# A helical minibinder against the relaxosome protein MobC

An aspartate interrupts a row of leucines on one helix of MobC, a bacterial plasmid mobilization relaxosome protein, placing a negative charge on a largely hydrophobic surface. A 69-residue minibinder is modeled against this site. All structures and outcomes here reflect a computational prediction of the interface, and none is a laboratory measurement.

Target sequence: MEKRTREIKIRLTDSEHQRLIDRCDRTHLAEWLRQLGLGEHTSRKRRLPDVAPELLRQVSGIGNNLNQIARRLNQLDGLNPTDRVSLLAVLNSLDRNLSELLEQHRDR

Starting binder sequence: NNSENGEESEYERMRRELRRILIVDTRMYLELLRRLKRKFKREGDEETYIKVKNLIEKYEKELKKLEAQ

The binder's first helix runs along the target's hydrophobic side chains, and its second passes over that aspartate, Asp95. Each mutant is made from, and compared with, the best design so far, called the template. Mutated residues always belong to the binder, and the residues they contact belong to MobC.

## The central tyrosines and the flanks of the first helix

Tyr29Phe/Tyr59Phe removes the hydroxyls from two tyrosines. Tyr29 lies against target Leu66, Leu91, Leu94 and Leu98 and hydrogen-bonds to the Leu91 backbone, while Tyr59 bonds to the side chain and backbone of Asp95 and touches Leu98 and Leu102. Predicted affinity is reduced, and the mutant has no reliable placement. Phenylalanine cannot make these hydrogen bonds, but either position could be responsible.

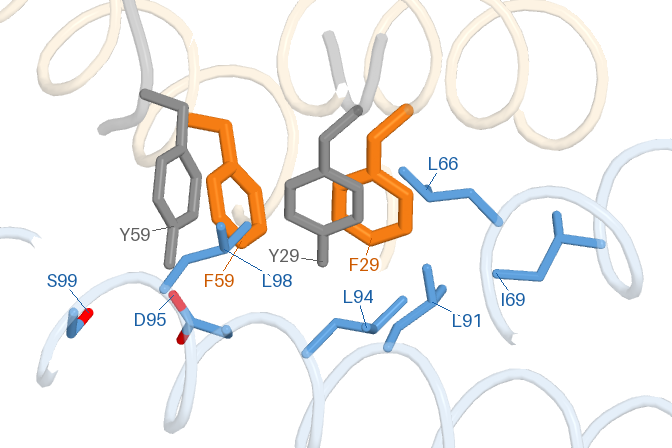
Tyr29Phe/Tyr59Phe near Leu66, Leu91, Asp95 and Leu98, with old side chains gray, new ones orange and target residues blue. These views use one predicted model apiece and draw its polar contacts as dashes; the text goes by what most predictions agree on, which may be fewer bonds.

Arg15Asn/Leu22Phe/Lys39Arg spans the first helix. Arg15 touches target Leu48 and bonds to the backbones of His105 and Arg108, Leu22 nestles against Leu101, Leu102 and His105, and Lys39 meets Leu73. The likely result is a loss of predicted affinity, with the binder's position left uncertain. Asparagine may be too short to replace the arginine, or phenylalanine too bulky for the leucine's space.

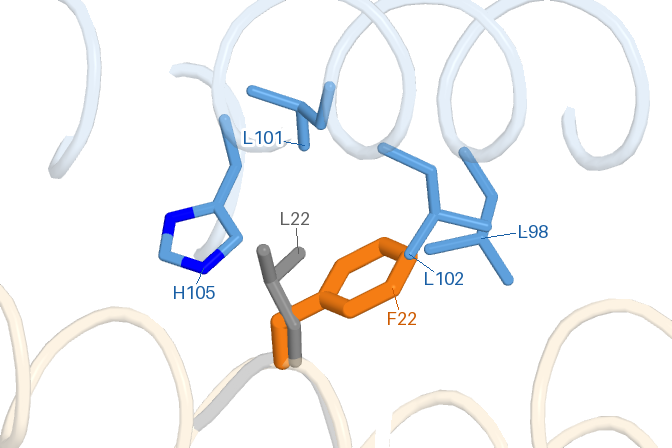
Leu22Phe beside target Leu101, Leu102 and His105, with the mutant laid onto the template's pose.

Arg15Tyr/Thr26Asp/Leu33Tyr replaces the same arginine, along with Thr26, which grazes target Leu98 and Leu102, and Leu33, which grazes Leu91. The model suggests looser binding and offers no dependable complex. Losing the arginine's backbone bonds is again a possible cause, as is placing a carboxylate beside leucines.

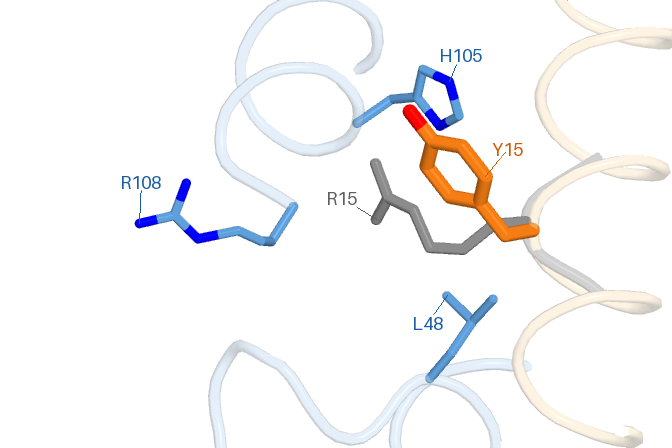
Arg15Tyr near target Leu48, His105 and Arg108, with the mutant superimposed on the template's pose.

## The surface around Val59, Ile62 and Leu66 of MobC

Arg19Gly/Asp25Glu alters Arg19, in marginal contact with target His105, and Asp25, which rests on Ile62. Predicted affinity improves, and this mutant becomes the template. Glu25 reaches Val59, Ile62 and Gly63 and bonds to the Gly63 backbone, while Gly19 remains peripheral. Binder Leu18 gains contact with target Leu56, and Arg15 loses its bond to Arg108. The extra methylene of glutamate plausibly helps it cover the hydrophobic patch, though the glycine may contribute.

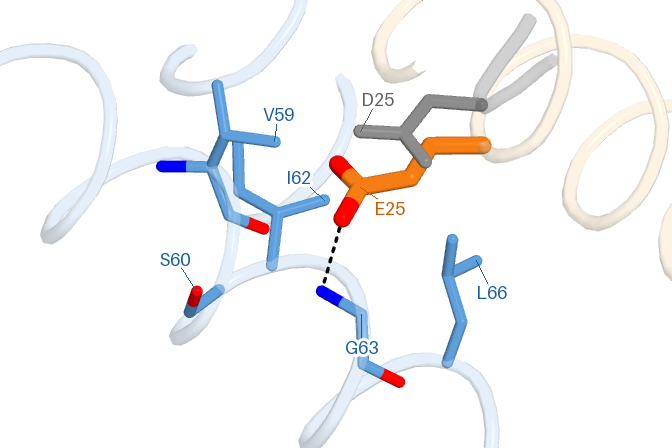
Asp25Glu beside target Val59, Ile62 and Gly63.

Glu25Arg/Lys51Asp reverses the charge of that glutamate and of Lys51, which hydrogen-bonds to target Asn92 from the second helix. The computed outcome points to a large loss of affinity, and no clear binding mode emerges. Arginine may fit the patch poorly, or the short aspartate may miss Asn92 while adding negative charge near Asp95.

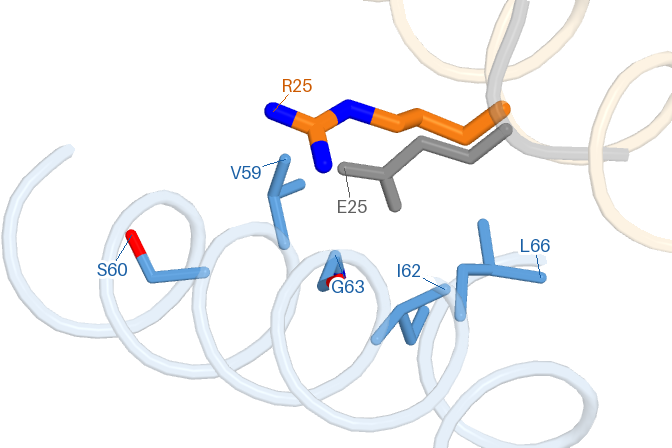
Glu25Arg near target Val59, Ile62, Gly63 and Leu66.

Glu25Trp/Lys51Thr again replaces the residues bonded to target Gly63 and Asn92. Modeled binding is essentially unchanged, and the template stays. Trp25 spreads over Val59, Ile62, Gly63 and Leu66, Thr51 makes no lasting contact, and several neighboring hydrophobic contacts shift. Added nonpolar surface may offset the lost hydrogen bonds, neither of which appears indispensable.

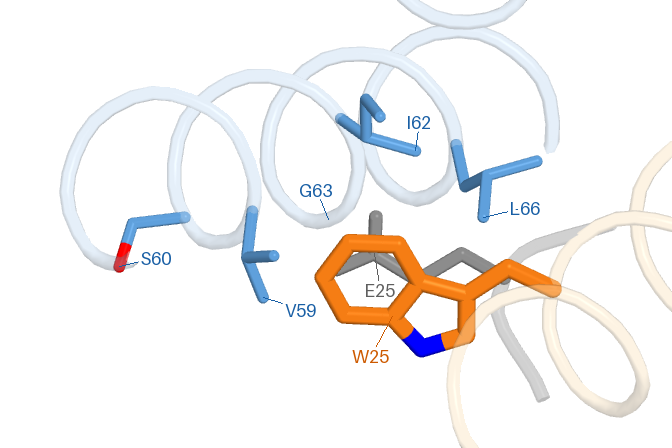
Glu25Trp against target Val59, Ile62, Gly63 and Leu66.

Glu25His/Arg35Leu exchanges the glutamate on the Val59 patch and Arg35, which lies along target Leu73 and bonds to Asn74. Predicted affinity falls sharply, and the binder cannot be placed with confidence. Since the larger tryptophan fits at position 25, size alone is an unlikely explanation. Histidine's polar ring or the loss of the Asn74 bond may matter more.

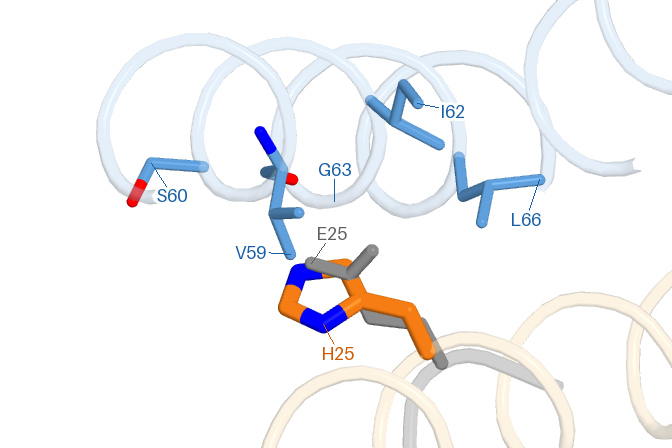
Glu25His near target Val59, Ile62 and Gly63.

Met28Arg/Tyr29Phe changes Met28, which touches target Leu66, and Tyr29, which sits among the leucines, touches Asp95 and bonds to the Leu91 backbone. A gain in predicted affinity is the probable result, and both mutations are carried forward. Arg28 keeps the Leu66 contact and adds a hydrogen bond to Asn67, while Phe29 retains its leucine neighbors. Binder Leu32 gains contact with target Leu66, although Glu25 loses its Ile62 contact and Gly63 bond. Arginine seems suited to this border between nonpolar and polar surface. The Tyr29 hydroxyl is dispensable here, which shifts suspicion for the first mutant toward Tyr59Phe.

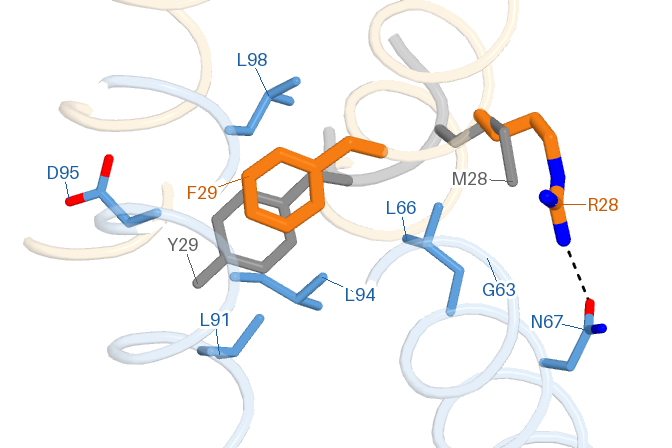
Met28Arg/Tyr29Phe among target Leu66, Asn67, Leu91, Leu94 and Leu98.

## The leucine-rich core and the Asp95 rim

Leu32Val/Tyr59Phe shortens Leu32, which contacts target Leu66, Ile69, Ala70 and Leu73, and removes the hydroxyl that links Tyr59 to Asp95. The model indicates much looser binding, without a settled arrangement. The missing Asp95 bonds are a plausible cause, and valine's β-branched side chain is also less favorable in a helix.

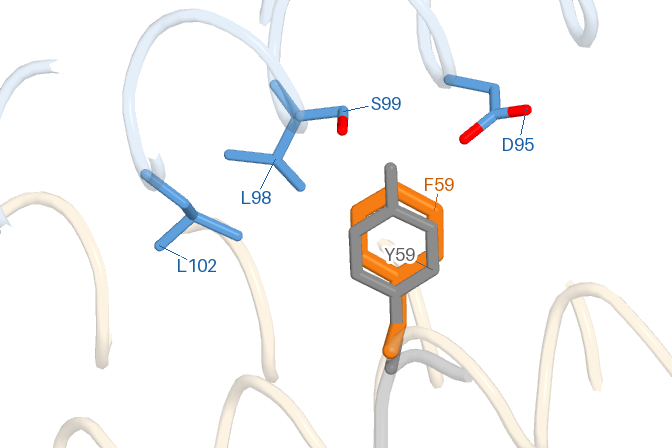
Tyr59Phe near target Asp95, Leu98 and Leu102, with the mutant laid onto the template's pose.

Leu32Tyr/Lys65His replaces the same leucine and Lys65, whose positive charge lies near target Arg106. Expected affinity is greatly reduced, and the pose is unresolved. Histidine should ease the charge repulsion, so the likelier problem is a tyrosine crowding Ile69 and Ala70.

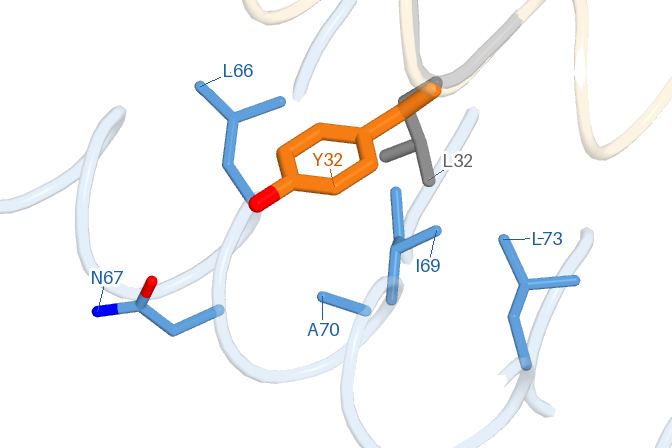
Leu32Tyr beside target Leu66, Ile69, Ala70 and Leu73.

Phe29Asp/Leu32Ile alters Phe29, set against target Leu66, Leu91, Leu94 and Leu98, and Leu32, which adjoins it on Leu66. This reads as a large loss of predicted affinity, with no trustworthy complex. Burying a carboxylate among leucines is probably costly, and β-branching at position 32 may add to the penalty.

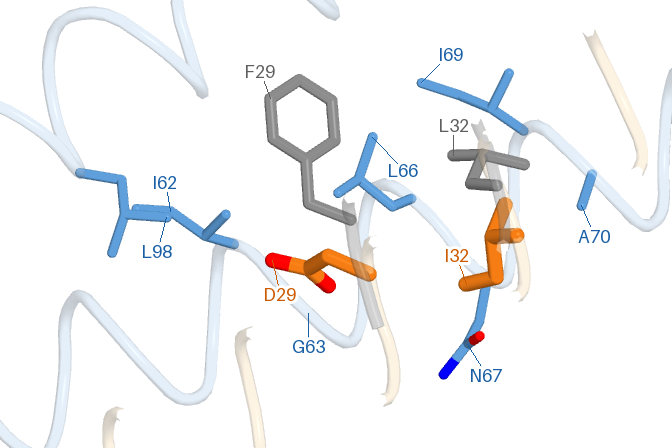
Phe29Asp/Leu32Ile near target Leu66, Ile69, Ala70 and Leu98.

Asp45Gln/Tyr59Phe changes the loop residue that forms a salt bridge with target Arg84, together with the tyrosine bonded to Asp95. Modeled binding loosens markedly, and the binder's location becomes uncertain. Glutamine cannot supply the charge that Arg84 pairs with. Tyr59Phe has also now accompanied losses with three different partners, which implicates its hydroxyl without isolating it.

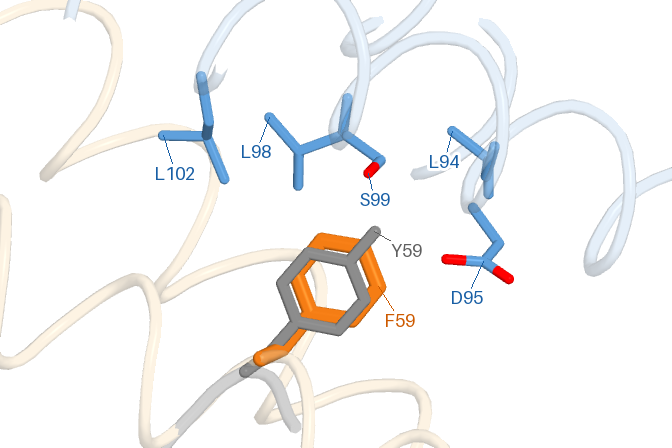
Tyr59Phe beside target Asp95, Leu98, Ser99 and Leu102, with the mutant superimposed on the template's pose.

Leu36His/Leu55Phe replaces Leu36, which meets target Leu73, Leu87 and Leu91, and binder Leu55, which rests against Asp95. Predicted affinity drops steeply, and no well-defined complex results. Histidine brings polar atoms into a leucine cluster, while phenylalanine could crowd the bonds around Asp95.

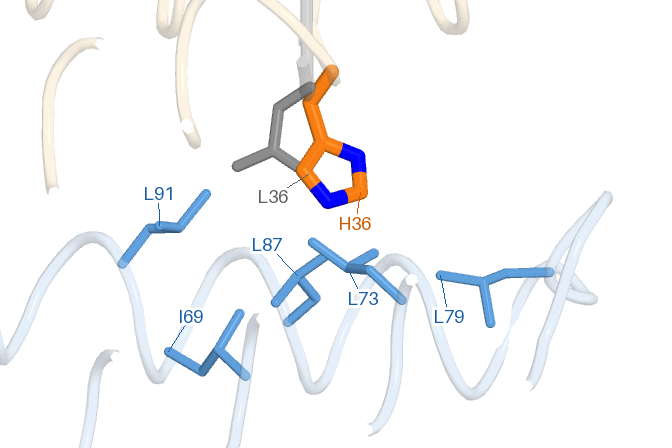
Leu36His among target Leu73, Leu87 and Leu91.

Leu18Phe/Phe29His changes Leu18, in contact with target Leu48 and His105, and the phenylalanine among the central leucines. The prediction amounts to a large loss of affinity. Phe18 touches Leu101, Gln104 and His105, while His29 keeps Leu94 and Leu98 but loses Leu66 and Leu91. Binder Tyr11 gains contact with Arg108 and Tyr59 a bond to Ser99, whereas Lys39 releases Leu79 and Lys51 releases Asn92. The smaller, more polar ring probably bridges the target's helices less well.

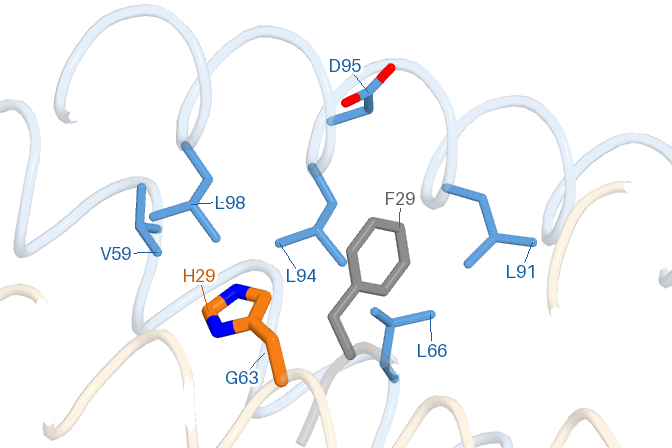
Phe29His near target Leu66, Leu91, Leu94 and Leu98.

## The hydrophobic face and its charged borders

Glu25Leu/Lys39Ile/Lys58Glu replaces three charged residues. Glu25 now only skims target Val59, Ile62, Gly63 and Leu66, Lys39 touches Leu79, and Lys58 forms a salt bridge with Asp95. The model suggests far weaker binding and yields no secure placement. Turning the Asp95 salt bridge into a repulsion is the most obvious candidate.

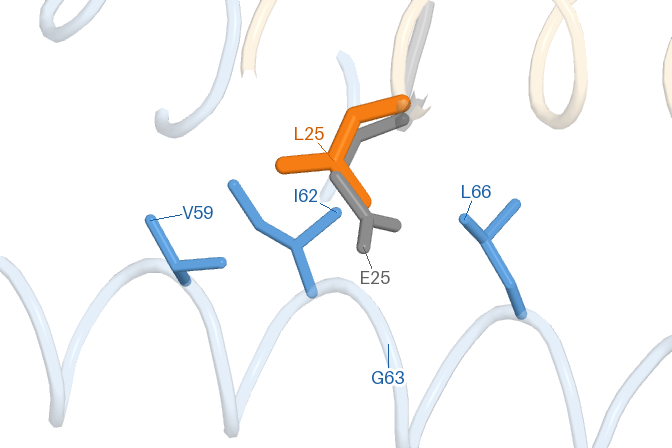
Glu25Leu near target Val59, Ile62 and Leu66, with the mutant laid onto the template's pose.

Glu25Leu/Leu32Ala/Lys64Ala replaces the same loosely engaged glutamate, trims Leu32 where it meets target Leu66, Ile69, Ala70 and Leu73, and changes Lys64, which has no persistent target contact. Predicted affinity improves, and all three mutations enter the template. Leu25 rests on Ile62, Ala32 just brushes Ile69 and Leu73, Ala64 makes no lasting contact, and binder Lys51 gains contact with Leu88.

Leucine plausibly suits this nonpolar patch better than glutamate, so the preceding loss more likely arises from Lys39Ile or Lys58Glu. The contacts do not show any benefit from Ala32. Its tolerance does suggest that valine, isoleucine and tyrosine, if they are harmful there, act through branching or bulk.

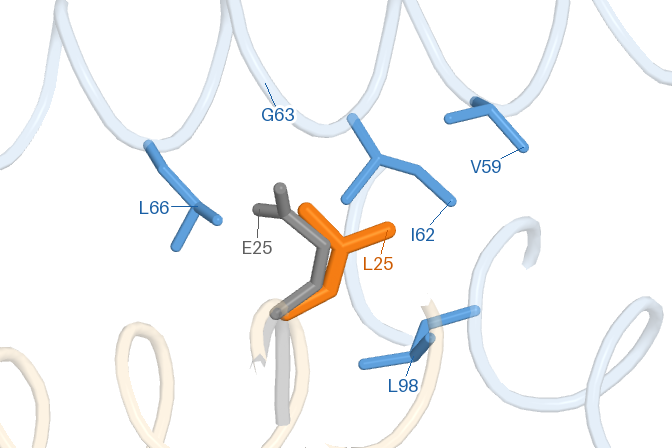
Glu25Leu beside target Val59, Ile62 and Leu66, with the previous binder laid onto the new pose.

Phe29Trp/Lys58Leu enlarges the ring among the central leucines and replaces Lys58, which pairs with target Asp95 and bonds to Ser99. The likely outcome is a large loss of computed affinity, with the pose undetermined. Tryptophan may overfill the space, and leucine can make neither of the lysine's polar interactions.

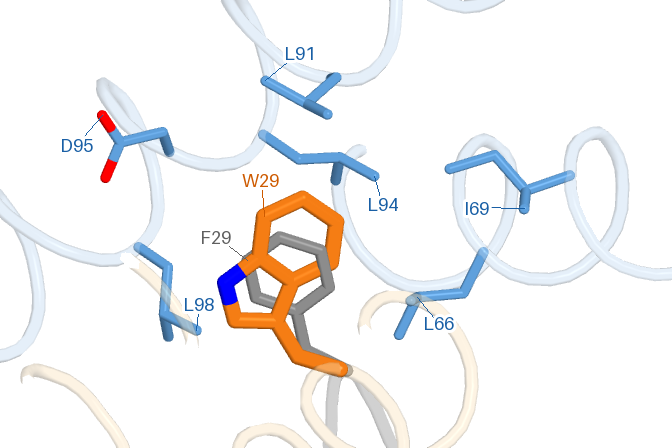
Phe29Trp among target Leu66, Leu91, Leu94 and Leu98.

## What the MobC surface favors

The best design is the Glu25Leu/Leu32Ala/Lys64Ala mutant, which differs from the start by Arg19Gly/Asp25Leu/Met28Arg/Tyr29Phe/Leu32Ala/Lys64Ala. Its predicted binding is far better than that of the starting design, and its interface is modeled with confidence.

Final binder sequence: NNSENGEESEYERMRRELGRILIVLTRRFLEALRRLKRKFKREGDEETYIKVKNLIEKYEKELAKLEAQ

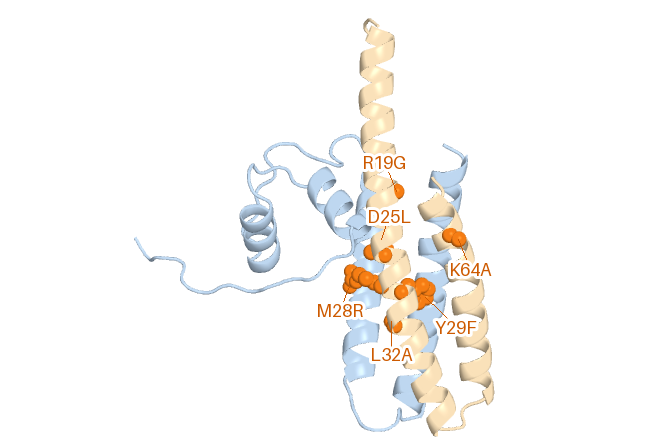
The final complex, with the target pale blue, the binder pale orange and side chains that differ from the start shown as orange spheres.

The predictions favor a hydrophobic stripe on the binder's first helix. Phe29 spans target Leu66, Leu91, Leu94 and Leu98, with Leu22 and Leu36 on either side and Phe40 covering Leu79 and Leu87. Position 25 accepts a range of side chains and is leucine in the best design, while alanine suffices at position 32.

Around this stripe, the models favor long polar side chains with specific partners. Binder Lys58 and Tyr59 engage target Asp95, and Asp45 and Glu62 pair with Arg84 and Arg106. Arg28 and Arg35 lie across leucines to reach Asn67 and Asn74, and Arg15 bonds to the backbone at His105 and Arg108.

Because every mutant combines mutations, the cautions are inferences. The predictions argue against charged or polar replacements at binder positions 29 and 36, bulkier rings at 22 and 29, arginine or histidine at 25, and β-branched or aromatic residues at 32. Most consistently, they disfavor removing the tyrosine hydroxyl or the lysine charge that faces Asp95.